# A nanobody interface with the CRISPR-associated endoribonuclease Cas2

The nanobody covers a surface of bacterial Cas2 that runs from the end of a helix bearing an exposed aspartate, across a largely hydrophobic patch of strand and loop, to the C-terminal tail. CDR1 and CDR2 meet the helix end, CDR3 lies over the patch, and the framework runs beside the tail.

Target sequence: MGSQFIVVVYDISNDKRRTKLHNALLDHGTPVQYSVFECLLDEDGLARMKRAVGKIIRPRVDRVRYYYLCQSCLKKVEITSGVEVLSEEQVIVV

Starting nanobody: DVQLVESGGGLVQPGGSLRLSCAASESISNIGPVAWYRQGPGEQRELVAVITLRGRTTYADSVKGRFTISRDNAKNMVYLLMSNLRPEDTAVYYCNRNFFDPWGQGTQVTVSS

All structures and effects on binding described here are computed, not measured. Residues are numbered sequentially along each chain, without an antibody numbering scheme. Each mutant is built from the running best and compared with it, and its mutations are carried forward only where stated.

## CDR2 at the helix end and the neighboring loops

The first mutant combines L53T and P102I. In CDR2, L53 rests against target L26 and makes a backbone hydrogen bond to target D27, while P102 in CDR3 touches target V83. The pair is strongly disfavored by the calculation. No reliable binding arrangement emerges, and the effect cannot be assigned to either mutation.

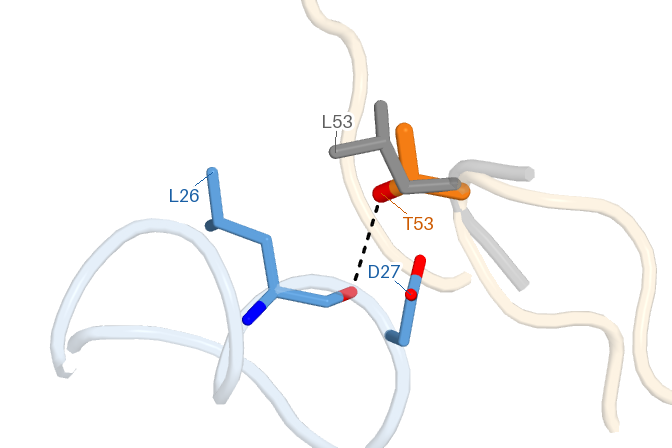
L53T beside target L26 and D27, with the old side chain in gray, the new one in orange and target residues in blue. In every panel, a dashed line is a polar contact in that particular model; a bond that most other predictions lack is treated as absent in the text.

R54S replaces a CDR2 arginine that lies against target D27 and makes a backbone hydrogen bond to it. The calculation favors this mutant, which becomes the running best. Serine keeps the backbone bond and adds a side-chain hydrogen bond to D27. A short hydroxyl donor probably suits this close approach to the carboxylate, enough to offset losses elsewhere, including the backbone bond between framework R45 and target V93.

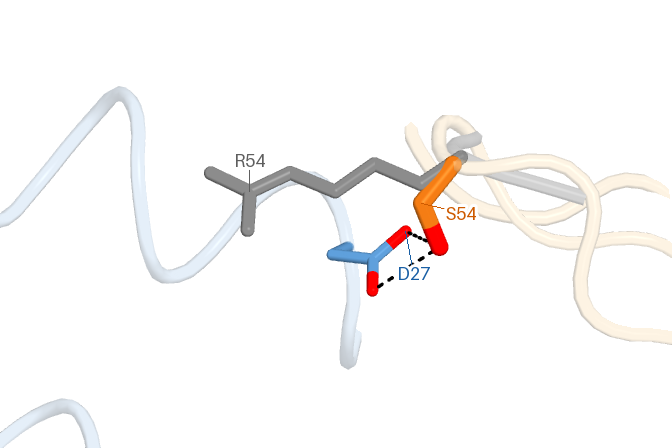
R54S beside target D27.

L53R and F100L come together. Binder L53 contacts target L26 and D27, and F100 in CDR3 spreads over target F5, E38, L74, V77, I79 and L86. The mutant is favored by the calculation, and both mutations are carried forward. R53 retains the L26 contact and the backbone bond to D27, L100 keeps only F5, and binder F99 gains target L40. Arginine may suit the nearby negative charge, but the contacts do not readily explain the gain, and neither mutation is tested alone.

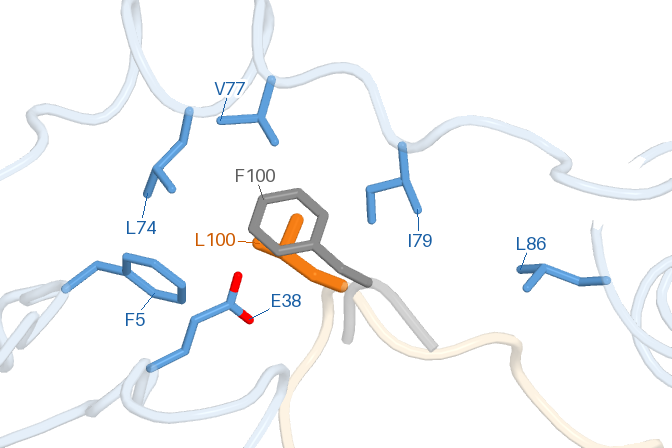
F100L among target F5, E38, L74, V77, I79 and L86.

The next mutant carries P33F and R53Y. P33 in CDR1 sits against target H28 and G29, close to where binder R53 meets L26 and D27. The calculation disfavors it by a wide margin and yields no dependable complex. Two aromatic rings may crowd the helix end, although either mutation could be responsible.

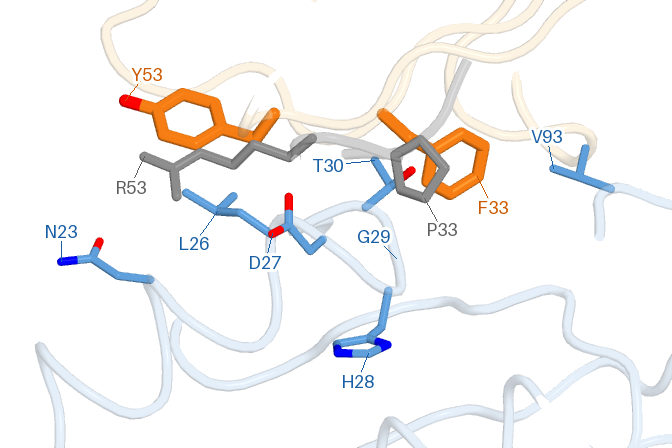
P33F and R53Y with target residues including L26, D27, H28 and G29.

R56K alters a CDR2 arginine that forms a salt bridge with target D27 and lies against target R48 despite their like charges. Lysine is disfavored by the calculation. It loses both the salt bridge and the packing, yet its charge remains near R48. The flat guanidinium group probably offers a reach and bonding geometry that positive charge alone cannot replace.

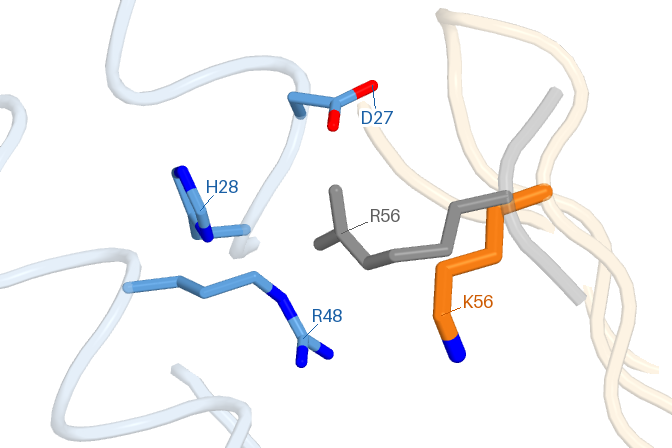
R56K near target D27, H28 and R48.

## CDR1 and CDR2 around the turn after the helix

I31L changes a CDR1 residue that only grazes target L26, T30 and P31. The calculation strongly disfavors the exchange. Leucine keeps just a faint contact with L26. Such small differences do not explain so large an effect; the β-branched isoleucine may help to shape the loop.

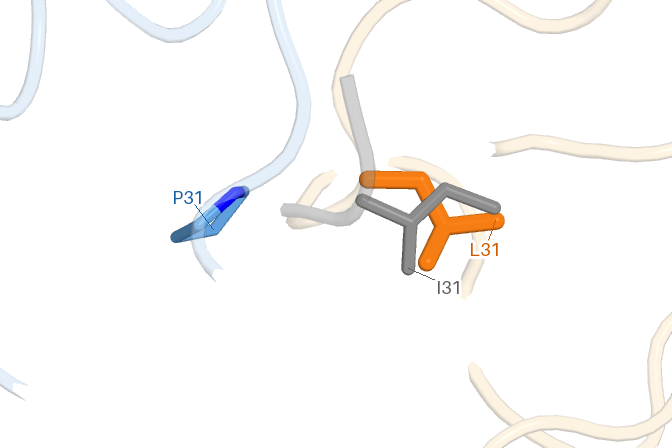
I31L beside target P31.

G32P is paired with R53Y. Binder G32 lightly brushes target L26, G29 and P31, and R53 contacts target L26 and D27. This combination is heavily disfavored by the calculation, which cannot place the nanobody with confidence. Proline may forbid a backbone conformation open to glycine, but its effect is inseparable from that of the tyrosine.

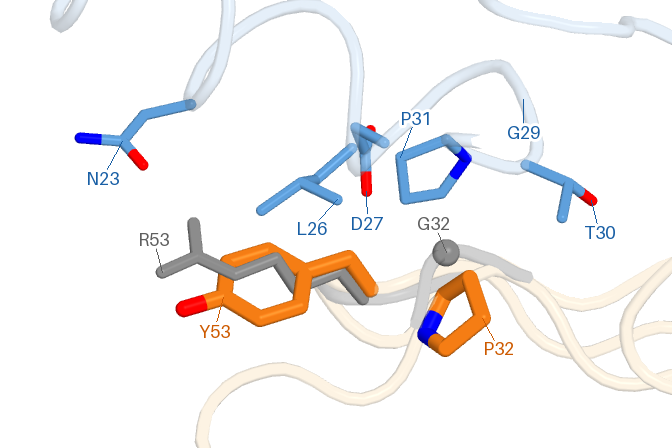
G32P and R53Y, overlaid on the earlier design's pose, with target residues including L26, D27, G29 and P31.

G32D changes only that glycine, at the fringe of target L26, G29 and P31. The calculation strongly disfavors aspartate here, and the binding mode becomes uncertain. There may be no room for a side chain, or the loop may need glycine's flexibility; repulsion from target D27 could add to either problem.

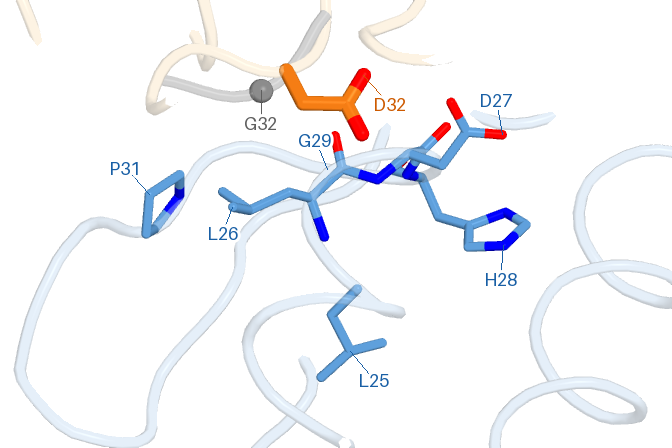
G32D, overlaid on the earlier design's pose, with target residues including L26, D27, G29 and P31.

R56P substitutes the arginine that pairs with target D27 and leans on target R48. The mutant is disfavored by the calculation. Proline makes no consistent target contact, and binder T52 and R53 lose their hydrogen bonds to D27, which suggests a disturbance across CDR2. New contacts with target N23, V83 and L86 apparently do not compensate.

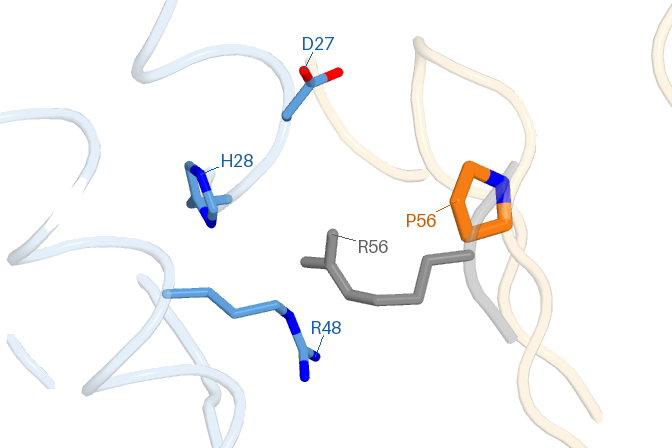
R56P near target D27, H28 and R48.

P33L and R56A together change the proline beside target H28 and G29 and the arginine bridging to target D27. The calculation disfavors them sharply, giving no trustworthy placement. Alanine cannot form the salt bridge, consistent with the other results at position 56, but the leucine may also contribute.

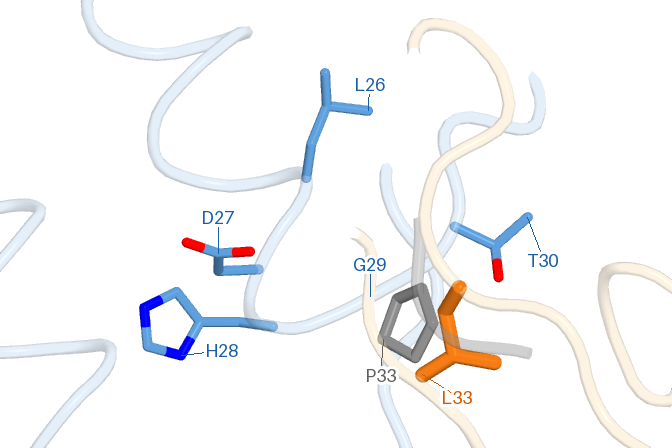
P33L beside target L26, D27, H28, G29 and T30.

## The hydrophobic patch and the interface rim

L100Y replaces the CDR3 leucine that touches target F5. Tyrosine is disfavored by the calculation. The nanobody shifts, and the ring meets target E38, V77 and I79 instead of F5. A larger, hydroxyl-bearing side chain may be hard to accommodate without moving the rest of the interface.

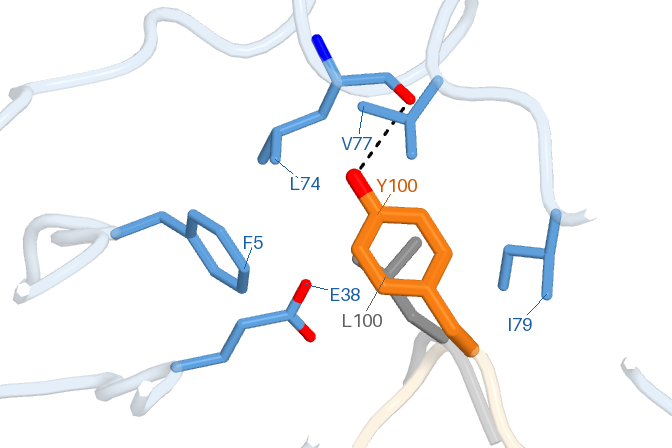
L100Y among target F5, E38, L74, V77 and I79.

I31F acts on the CDR1 isoleucine in marginal contact with target L26, T30 and P31. The calculation disfavors it. Phenylalanine only skims L26, while binder P102 regains target V83. As with leucine, the light contacts with T30 and P31 disappear, suggesting that shape matters here beyond hydrophobicity.

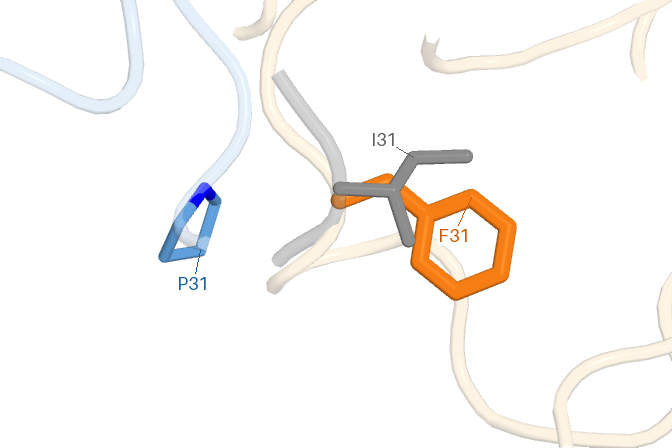
I31F beside target P31.

S54Y and T58W both fall in CDR2, where S54 hydrogen-bonds to target D27 and T58 has no persistent target contact in the running best. This mutant is strongly disfavored by the calculation, and no credible complex results. Tyrosine probably cannot reproduce serine's short-range bond, and tryptophan adds bulk at the rim, but their shares are unknown.

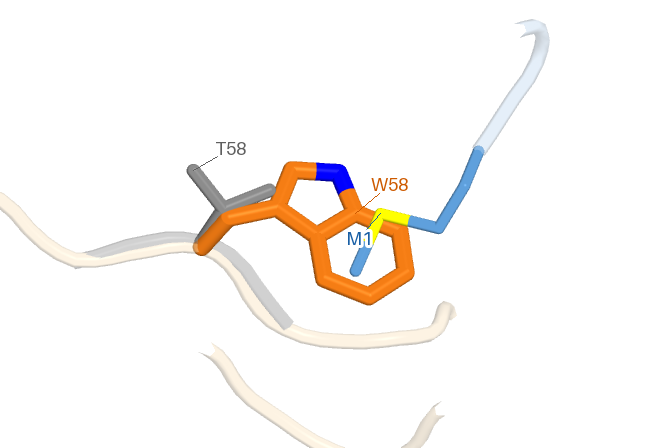
T58W, overlaid on the earlier design's pose, near target M1.

G32Q places glutamine where glycine lightly meets target L26, G29 and P31. The calculation disfavors it by a large margin, leaving the nanobody's position unresolved. Since neutral glutamine fares like aspartate, limited space or backbone geometry is a likelier cause than charge.

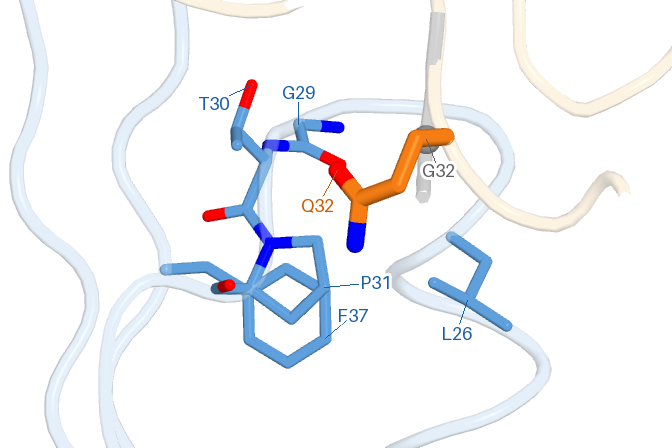
G32Q near target L26, G29, T30, P31 and F37.

## CDR3 over the strands and the edge of CDR1

F99L changes the CDR3 phenylalanine that rests on target F5, L40 and L74. Leucine is favored by the calculation and enters the running best. It keeps F5 and L40 and reaches target I92, while neighboring binder L100 gains target L74 and V77. The smaller side chain probably lets the two leucines settle into the patch together.

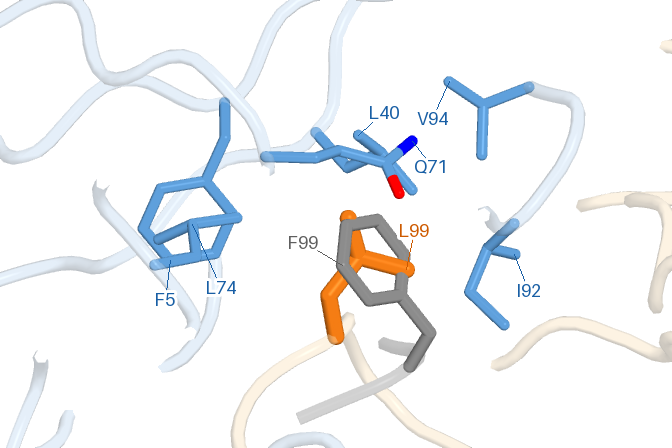
F99L among target residues including F5, L40, L74 and I92.

L100Q alters a leucine that now contacts target F5, L74, V77 and V85. The calculation strongly disfavors glutamine. It makes only glancing contacts with the patch, and binder N98 loses its hydrogen bond to target T30. An amide is costly to remove from water and probably gains little against these nonpolar side chains.

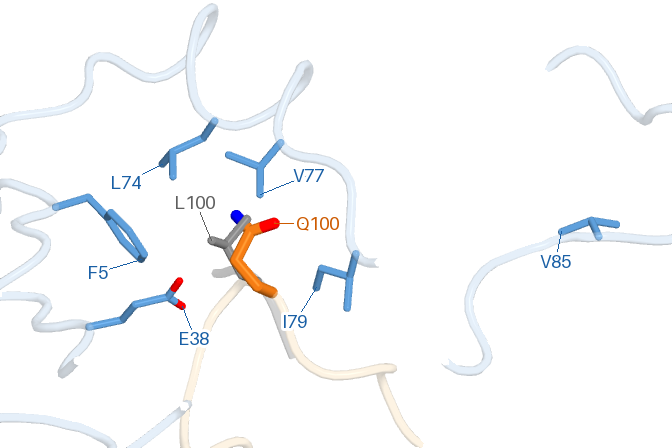
L100Q among target residues including F5, L74, V77 and V85.

S29Y accompanies R97H. In CDR1, S29 just reaches target L26, and in CDR3, R97 lies against target T30. The pair is disfavored by the calculation. Y29 has no stable contact, and H97 makes a backbone hydrogen bond to T30. The framework gains contacts with the tail, but binder N98 loses its bond to T30, and L99 and L100 lose target L40 and L74, respectively. Looser seating of CDR3, from either mutation, may account for the result.

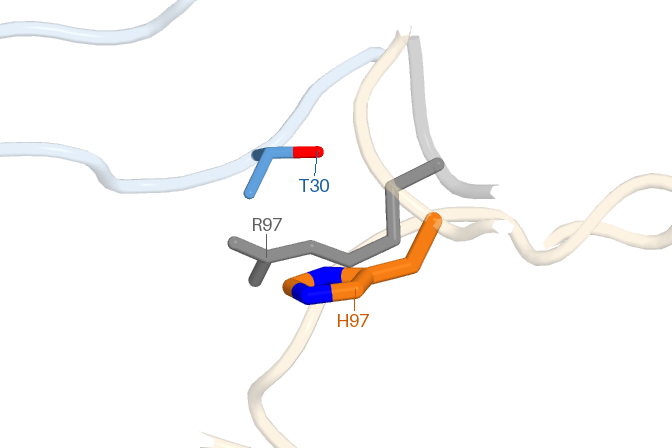
R97H beside target T30.

L99R puts arginine in place of the leucine lying among target F5, L40 and I92. The calculation heavily disfavors this mutant and finds no convincing binding mode. The likely cause is a long, charged side chain in a site that accommodates nonpolar leucine or phenylalanine.

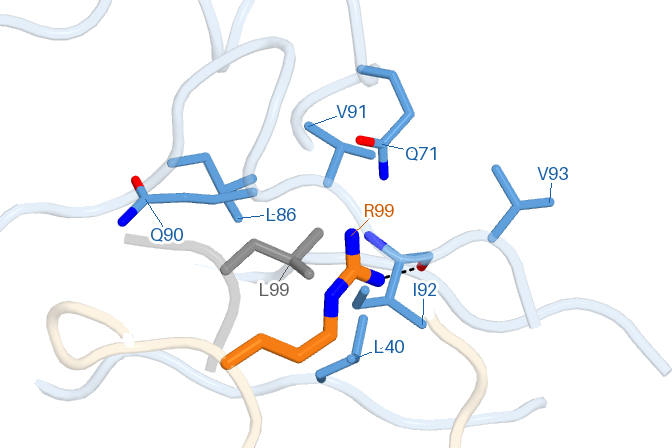
L99R near target residues including L40, Q71, L86 and I92.

## The whole interface

The best design overall carries L53R, R54S, F99L and F100L. The calculation strongly favors it over the starting nanobody, and its interface is predicted with confidence.

Final nanobody: DVQLVESGGGLVQPGGSLRLSCAASESISNIGPVAWYRQGPGEQRELVAVITRSGRTTYADSVKGRFTISRDNAKNMVYLLMSNLRPEDTAVYYCNRNLLDPWGQGTQVTVSS

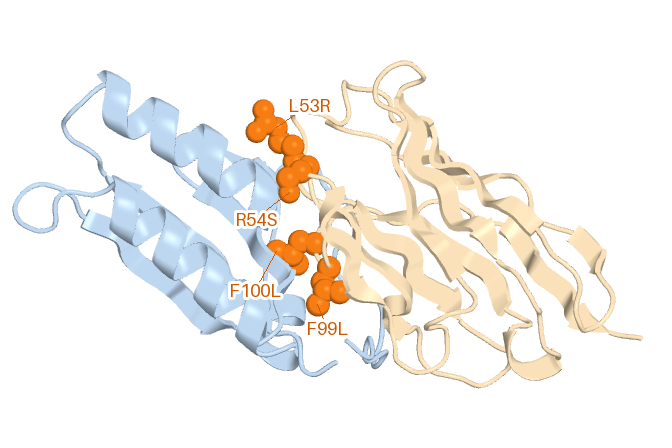
The final complex, with the target in pale blue, the binder in pale orange and side chains that differ from the start as orange spheres.

At the helix end, the predictions favor surrounding target D27 with hydrogen-bond donors: binder T52, the backbone at 53 and 54, a small serine at 54 and a salt-bridging arginine at 56. On the patch around target F5, L40, L74 and V77, they favor medium-sized aliphatic side chains, with leucine at binder positions 99 and 100. Binder N98 hydrogen-bonds to target T30 and E38, and framework R45 and L47 pair with the backbone of target V93, although no mutation tests these positions.

The predictions also favor leaving binder I31 and G32 intact despite their sparse contacts, and probably P33, which is changed only in double mutants. They weigh against polar or charged side chains at 99 and 100, added bulk at 32, and replacing R56, even with lysine.